The target was a CRP-like cAMP-binding protein from Granulicella aggregans.

Target sequence: MAADVEDMIVRLPQFTENMYLILHRHMHELEERYHESASDSVSRRLACTLIRLTEQIGIPNGEGAEIHISRYELAQMSGMTLFTVSRLISKWAKLGLIVPRREALVMLDSKRLDDLTSSGDPSVDDAAAAF

Starting minibinder, 74 residues: MTLAEYLAQLSPEEQARVIMSAIDNRLWDAEQAGLEFDAAYEAAIAGTLGLLRQVMRELPELEERLERRRRRGH

A model of the two together, with the target as the first chain:
């Protein structure tokens, strides 16, 4: 990377702006809560991604299949925000479908996740999250 | 090395990844502490803003150190 003194001096204003932009985006997402996650297609899209990852890179571990992927990487891969991925992961964890881990998760019941998100009823997801 | 110094060496994509990881780690900690998701996410954002404030406090000193090096380099 550009560790040269001159490069760092030139990049300081951009670095500050990049940090403000990233955090401002997330503050905005908090203000717009549930905007993306109200759609059946969002829940189904993430579920399909996780089911595919389970098949491709899942590592069996007694409880289920462990997938080494971050929520940020999932957001990138599935075309949704970190907020939406995190909210859905939290919902499904409370339903006993997955176990979140730092930089990973464990798929406990991919069949049940597939069935749940194939119903086309977003109120099922919302009711489970309303706890 | 300061957090500002570390982050200044990274590309914009790497900076984004570090910030997103900080949010995710703080969200994890808040959820383990028993917070509801919305509250946990708000706490994670607020904590990450704390890191930004730390970086902003460190920037003037970093800028002075880099300027002194440049002037002494000749």
């Amino acid at each position: 990377m550009a560790a040269d003194v001159e490069d760092m001096i030139v990049r300081l204003p951009q670095f500050t702006e990049n940090m403000y932009l990233i955090l401002h985006r997330h503050m905005h997402e908090l203000e717009e809560r549930y905007h993306e996650s109200a759609s059946d297609s969002v829940s189904r899209r993430l579920a399909c991604t996780l089911i595919r990852l389970t098949e491709q890179i899942g590592i069996p571990n007694g409880e289920g299949a462990e997938i080494h992927i971050s929520r940020y990487e999932l957001a990138q891969m599935s075309g949704m925000t970190l907020f939406t991925v995190s909210r859905l992961i939290s919902k499904w964890a409370k339903l006993g479908l997955i176990v979140p881990r730092r930089e990973a998760l464990v798929m406990l019941d991919s069949k049940r996740l597939d069935d749940l998100t194939s119903s086309g009823d977003p109120s099922v997801d919302d009711a489970a999250a309303a706890f | 090395m300061t957090l500002a110094e570390y982050l200044a060496q990274l590309s914009p994509e790497e900076q984004a990844r570090v910030i997103m990881s900080a949010i995710d780690n703080r969200l994890w900690d808040a959820e383990q502490a028993g917070l509801e998701f919305d509250a946990a996410y708000e706490a994670a954002i607020a904590g990450t803003l704390g890191l930004l404030r730390q970086v902003m406090r460190e920037l003037p000193e970093l800028e002075e150190r880099l300027e002194r090096r440049r002037r002494r380099g000749h």

Every structure and binding effect described here was predicted by computation, not measured.

The first mutant changed the binder with Asp24Asn, Phe37Tyr and Leu66Glu, and it was a predicted loss. It removed a charge from helix 2, while helix 3 acquired a hydroxyl on an aromatic ring and an acid in place of a leucine. Neither it nor the starting design could be placed reliably on the target, so no contacts could explain the result.

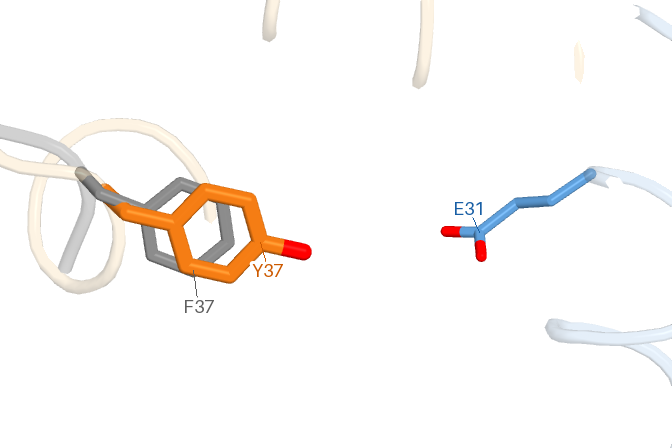
Phe37Tyr near target Glu31, with the old binder laid onto the new pose; in all close-ups the old side chain is gray, the new one orange and target residues blue. Here and below, any dashes link polar atoms that lie close in one sampled model; the text goes by what most predictions agree on, which may be fewer bonds.

Leu10Phe, Met20Leu and Leu49Gln, again made on the starting design, were together predicted to be damaging. They enlarged a loop residue, put a branched side chain in place of a flexible one in helix 2, and made a helix 3 position polar. The binding mode remained uncertain, and so did the cause.

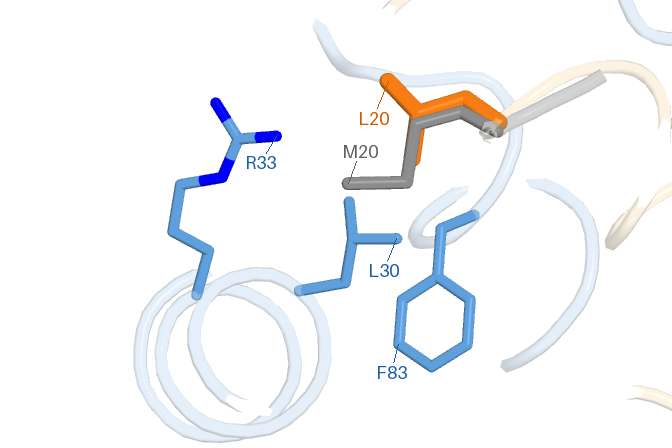
Met20Leu with target Leu30, Arg33 and Phe83, the old binder laid onto the new pose.

Combining Glu14Asp, Leu52Tyr and Leu62Tyr gave a predicted loss. An acid in helix 2 became shorter and two helix 3 leucines became bulky aromatics. All three replacements generally favor helices less, although without a trustworthy complex that was only a possible explanation.

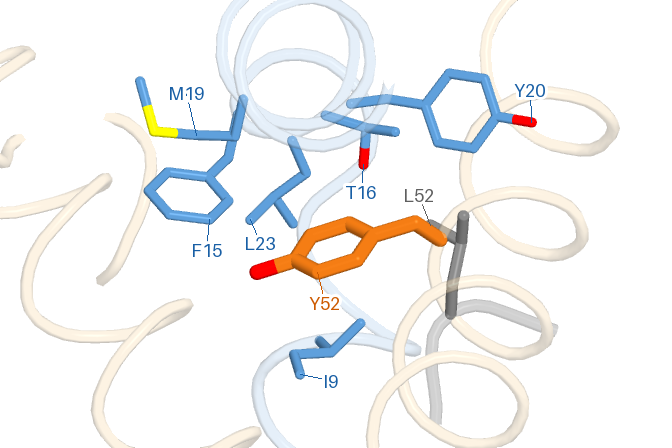
Leu52Tyr among target Ile9, Phe15, Thr16, Met19, Tyr20 and Leu23.

Met20Arg on its own was predicted to be damaging. The helix 2 side chain stayed long and flexible but became positively charged. This suggested that methionine suited the position better, though there were no dependable contacts to show why.

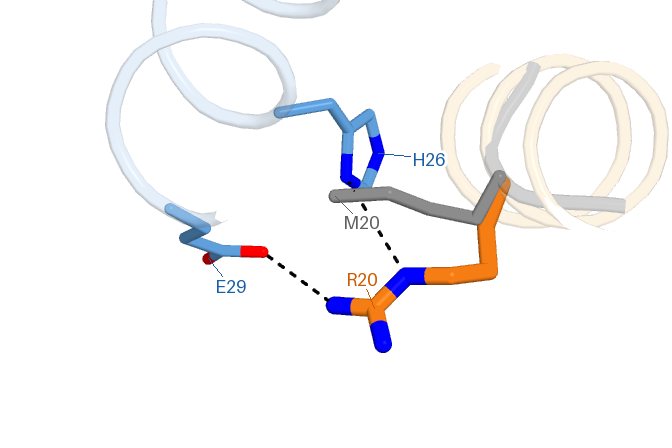
Met20Arg beside target His26 and Glu29, with the old binder superimposed on the new pose.

Another single change, Glu5Val, came out as a predicted loss. Valine branches close to the backbone and is a poorer helix former than glutamate, so helix 1 may have suffered. The binder still had no well-defined position on the target.

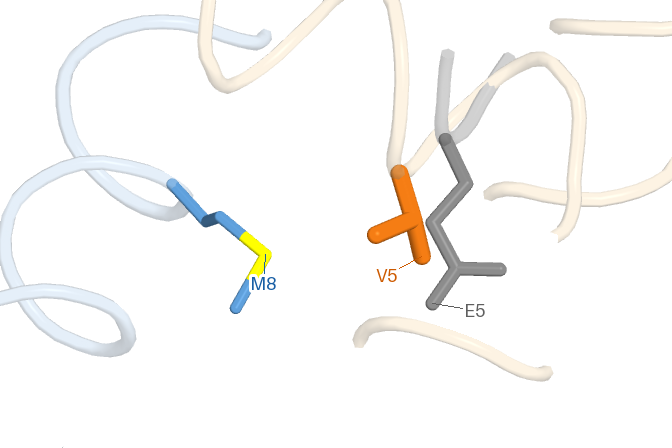
Glu5Val next to target Met8.

The next mutant joined Met20Arg with Asp29Asn and Leu49Tyr, and was predicted to be damaging. Helix 2 became more positive and helix 3 gained an aromatic ring. The added changes did not rescue the arginine, and the modelled complex was too uncertain to say more.

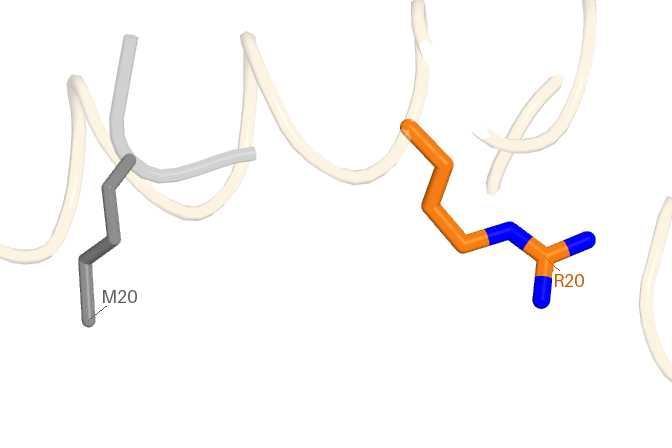
Met20Arg with the old binder laid onto the new pose and no target residue close enough to draw.

For Leu7Gln, the prediction was a loss. A polar amide replaced a hydrophobic side chain in helix 1, which could have cost packing within the binder or against the target. No reliable placement was available to tell these apart.

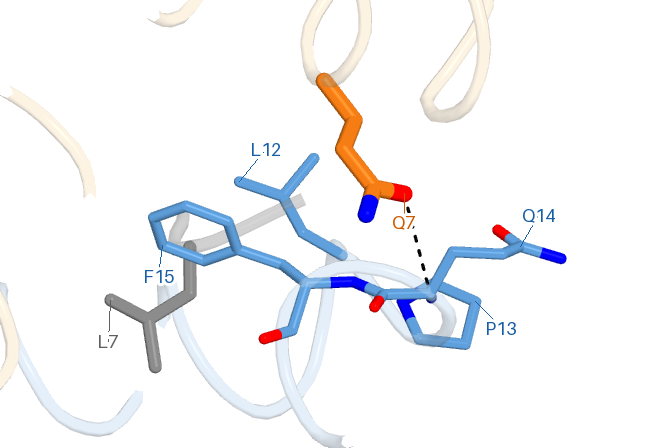
Leu7Gln with target Leu12, Pro13, Gln14 and Phe15, the old binder overlaid on the new pose.

Pro12Asp paired with Arg70Tyr was predicted to be damaging. The pair removed a rigid proline at the start of helix 2 and a positive charge late in helix 3. Contacts again offered no explanation, and the starting design remained the current lead.

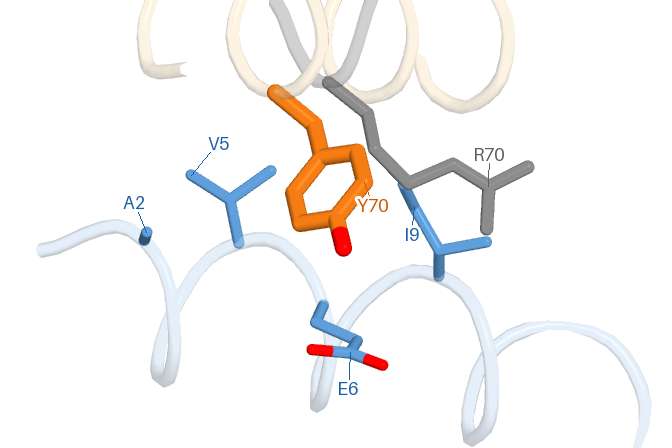
Arg70Tyr near target Ala2, Val5, Glu6 and Ile9.

Ala8Leu with Asp24Glu produced a predicted gain, and the binder now took up a well-defined position. In helix 1, Leu8 nestled against target Met8, Arg11, Leu12 and Phe15, and its backbone hydrogen-bonded to that arginine. Leucine offers this largely hydrophobic patch much more surface than alanine can. In helix 2, Glu24 lay against target Arg71 and hydrogen-bonded to the backbone of target Arg71 and Tyr72. Its extra methylene plausibly supplied the reach, although the like charge of target Glu103 was close by. Either change or both could have been responsible, and both were carried forward in the current lead.

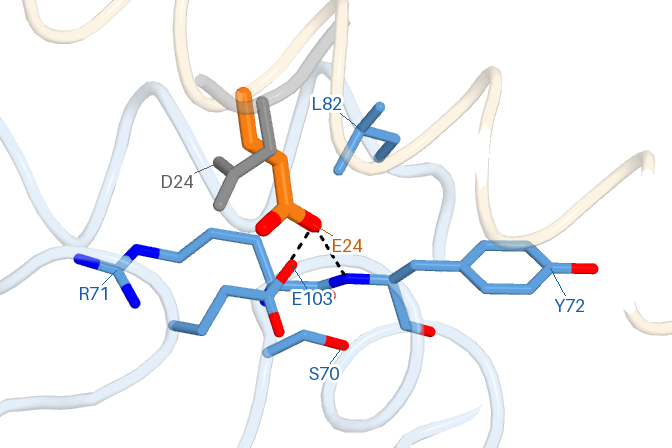
Asp24Glu with target Ser70, Arg71, Tyr72, Leu82 and Glu103.

Adding Asp29Leu and Arg53His to that lead caused a large predicted loss. Binder Asp29, in helix 2, had formed a salt bridge with target Arg102, whereas Arg53 in helix 3 had no lasting contact with the target. The mutant no longer docked convincingly. Losing the salt bridge was the more obvious suspect, but a contribution from the histidine could not be excluded.

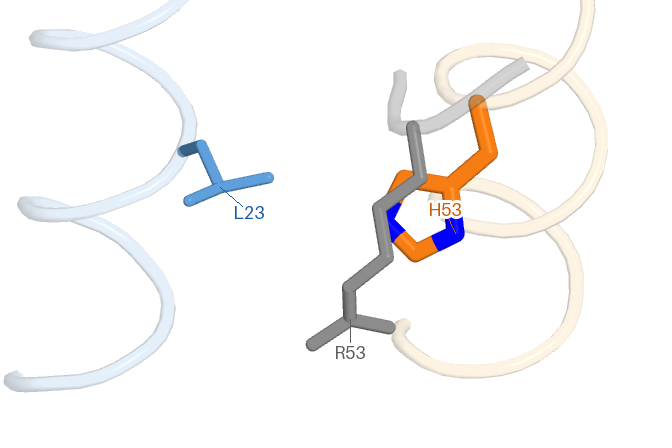
Arg53His near target Leu23, with the mutant laid onto the earlier design's pose.

Leu52Glu and Leu66Ile, both in helix 3, were predicted to be damaging. Binder Leu52 had rested on target Leu23, and Leu66 on target Val5, Met8 and Ile9. After the changes, the binding mode became uncertain. A carboxylate is costly to bury against a leucine, and isoleucine has a different shape from leucine despite its equal size, so either change might have disturbed the hydrophobic fit.

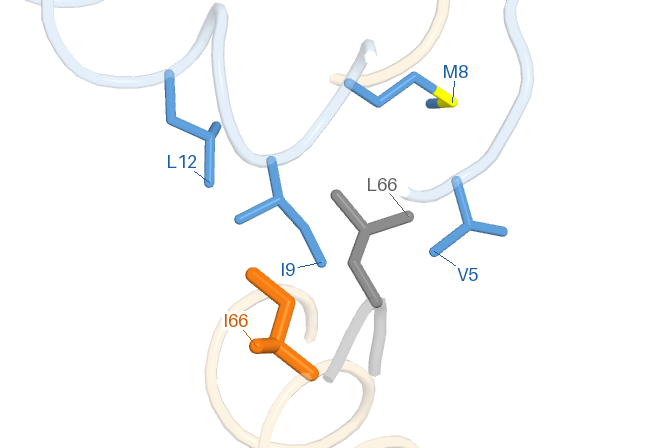
Leu66Ile with target Val5, Met8, Ile9 and Leu12, the mutant overlaid on the earlier design's pose.

The mutant carrying Ala16Glu, Ile45Asn and Leu52Ile was predicted to be advantageous. In helix 2, Ala16 had only grazed target Ile22. Glu16 packed against target Ile22 and Tyr72, hydrogen-bonded to that tyrosine and formed a salt bridge with target Arg25, putting both its carbon chain and its charge to use. In helix 3, Asn45 gave up the isoleucine's packing against target His26 and Leu30 and merely brushed the histidine, while position 52 moved from target Leu23 to Met19.

Elsewhere, the backbone of binder Pro12 gained a hydrogen bond to target Asn18, and binder Ile19 and Tyr41 met target Met19 and Ser86, respectively. Glu16 looked like a plausible contributor, but it was never tested alone. All three changes entered the current lead.

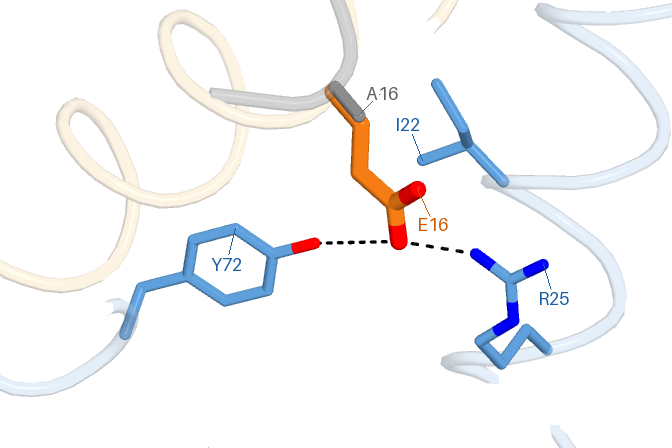
Ala16Glu with target Ile22, Arg25 and Tyr72.

Gln15Phe together with Met56Glu led to a predicted loss. Binder Gln15, in helix 2, had packed against target Phe15 and Met19 and hydrogen-bonded to target Asn18. The phenylalanine touched those residues and target Ile22 as well, but could not make the hydrogen bond. In helix 3, Met56 had covered target Met19 and Tyr20, whereas Glu56 lay against target Met1.

The binder shifted as a whole. Its Ala4, Asn45 and Thr48 picked up contacts, but its Leu8 came away from target Met8, Arg11 and Phe15. The new contacts apparently did not make up for those displaced.

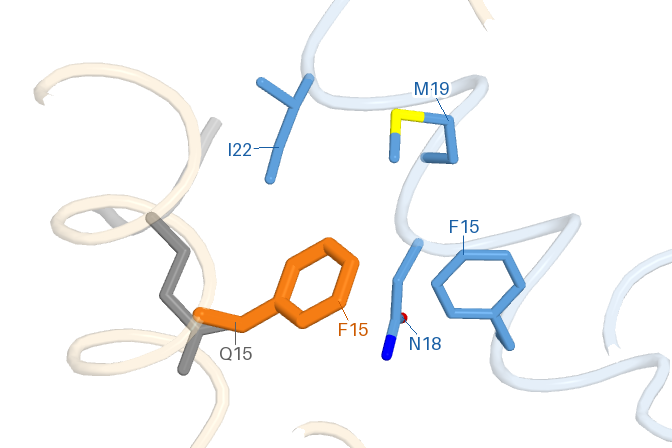
Gln15Phe among target Phe15, Asn18, Met19 and Ile22, with the old binder laid onto the new pose.

Met20Leu and Glu42Ile were predicted to be severely damaging. Binder Met20 had reached target His26, Tyr72 and Leu82, while the shorter, branched leucine only skimmed His26. In helix 3, Glu42 had formed a salt bridge with target Arg33, and isoleucine found no consistent partner. The binder also lost the packing of Glu16 on target Tyr72 and of Tyr41 on target Ser86, along with a hydrogen bond from Ser21 to target Glu103. Both changes removed interactions, so the blame could not be assigned to one.

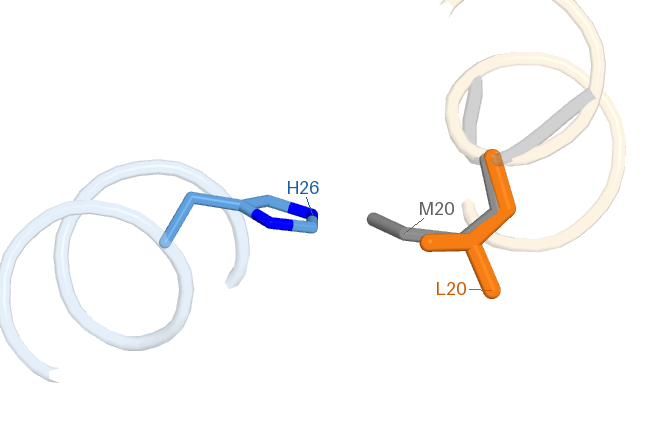
Met20Leu beside target His26, with the old binder superimposed on the new pose.

With Glu36Trp and Leu49Ala, the predicted loss was large. Glu36, in a binder loop, had paired with the positive charge of target Lys94, and Leu49 in helix 3 had leaned on target Leu23, His26 and Met27. Tryptophan cannot form that salt bridge and alanine has little reach, which may explain why the mutant had no reliable binding mode.

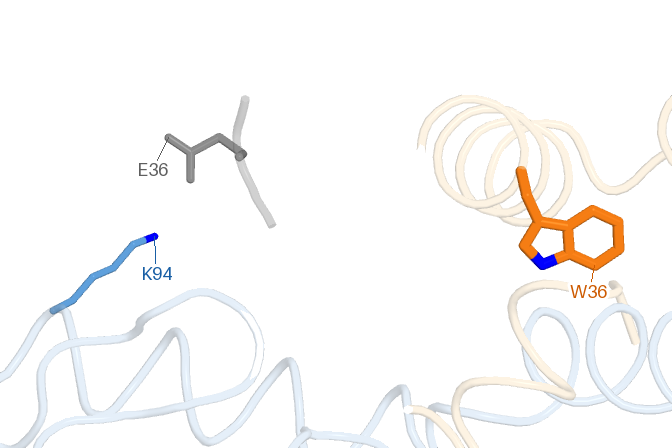
Glu36Trp near target Lys94, with the mutant laid onto the earlier design's pose.

Ala4Gly plus Glu5Asp was predicted to be tolerated, with essentially no difference from the current lead. Position 4 in helix 1 made only glancing contact with target Phe15 before and after. Shortening Glu5 removed its packing against target Met8. Binder Leu62 gained contact with target Leu12, while Tyr41 lost target Ser86. These small exchanges seemed either unimportant or balanced, and the changes were not kept.

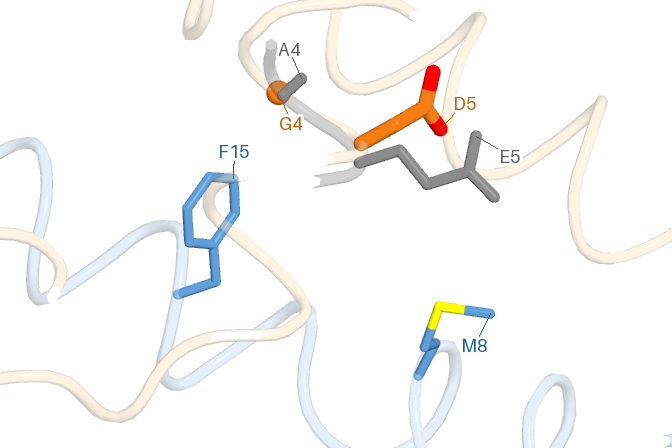
Glu5Asp and Ala4Gly with target Met8 and Phe15.

Leu27Gln and Asp29Asn, both in helix 2, amounted to a predicted loss. Position 27 hardly touched target Ser86 with either side chain. At position 29, the salt bridge to target Arg102 became a hydrogen bond from a neutral amide. Binder Tyr41, Ile52 and Arg53 also lost their packing against target Ser86, Met19 and Leu23, respectively. Since asparagine nearly matches aspartate in shape, the result suggested that the charge mattered, though Leu27Gln may have played a part.

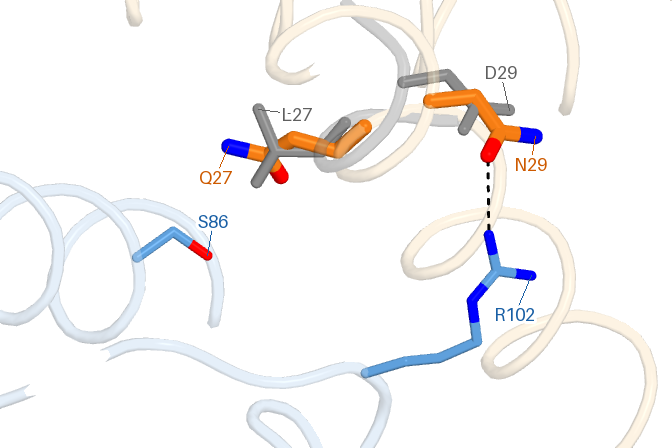
Asp29Asn and Leu27Gln with target Ser86 and Arg102.

Ser21Leu alone was predicted to be advantageous. The helix 2 serine had hydrogen-bonded to target Glu103, whereas leucine made only light contact with target Ser70, Tyr72 and Glu103. Binder Asn25 now hydrogen-bonded to that glutamate, and Asn45 to target His26. Meanwhile, binder Glu16, Tyr41 and Ile52 lost packing against target Tyr72, Ser86 and Met19, respectively. The leucine's own contacts did not explain the gain, which may have come from the adjustments around it. This mutant became the current lead.

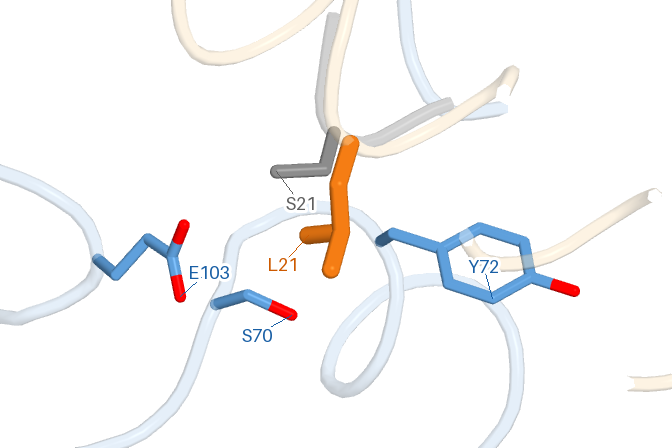
Ser21Leu with target Ser70, Tyr72 and Glu103.

Leu49Glu and Arg69Glu, both in helix 3, brought a predicted gain. In the current lead, Leu49 had packed only against target His26. Glu49 instead lay along target Leu23 and Met27 and hydrogen-bonded to target His28. The site thus appeared to suit a side chain with a nonpolar stem and a polar tip. Position 69 stayed against target Val5 despite the charge reversal. Binder Ile52 regained target Met19, while Val55 lost that methionine and Leu59 lost target Thr16. The effects of the two changes were not separated, and both were kept.

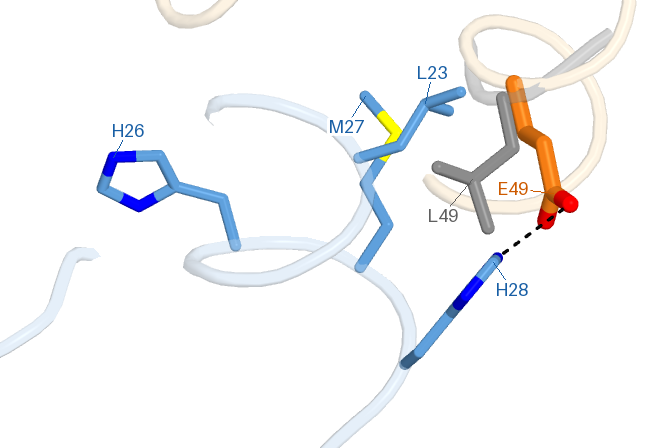
Leu49Glu among target Leu23, His26, Met27 and His28.

That mutant was the best design overall, with a confidently modelled interface and a large predicted gain over the start. It carried Ala8Leu, Ala16Glu, Ser21Leu, Asp24Glu, Ile45Asn, Leu49Glu, Leu52Ile and Arg69Glu.

Final sequence: MTLAEYLLQLSPEEQERVIMLAIENRLWDAEQAGLEFDAAYEAANAGTEGLIRQVMRELPELEERLERERRRGH

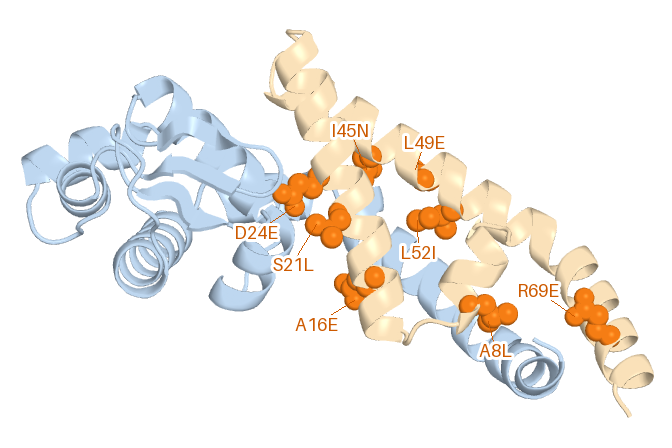
The whole final complex, with the target pale blue, the binder pale orange and side chains that differ from the start as orange spheres.

Taken together, the predictions favored a binder that covered the target's hydrophobic helical surface with nonpolar side chains. Binder Leu7, Leu8, Val55 and Leu59 gathered around target Phe15, and Leu66 covered target Val5, Met8 and Ile9. Binder Ile19, Ile23, Ile52 and Met56 lined the stretch from target Met19 to Met27. Position 20 did best with a long, uncharged methionine reaching target His26, Tyr72 and Leu82. Aromatic residues extended the interface, with binder Trp28 on target Pro100 to Arg102, and Phe37 and Tyr41 on target Phe83, although their individual value was not tested.

Around that surface, the predictions favored polar side chains matched to specific partners. These included glutamate at binder position 16 for target Arg25, at 24 for the backbone of target Arg71 and Tyr72, at 36 for target Lys94 and at 49 for target His28, plus aspartate at 29 for target Arg102. Binder Gln15 and Asn25 supplied amides for target Asn18 and Glu103, while Arg17 and Arg70 paired with target Glu73 and Glu6. At binder position 21, leucine was preferred to serine.

The changes to avoid, inferred mostly from combined mutants, were removing the acids at binder positions 29, 36 and 42, replacing Met20 with leucine or arginine, putting a bulky ring at 15, and placing glutamate at the hydrophobic positions 52, 56 or 66. Where added acids formed new contacts in favored designs, they generally had a positive charge or a hydrogen-bond donor within reach.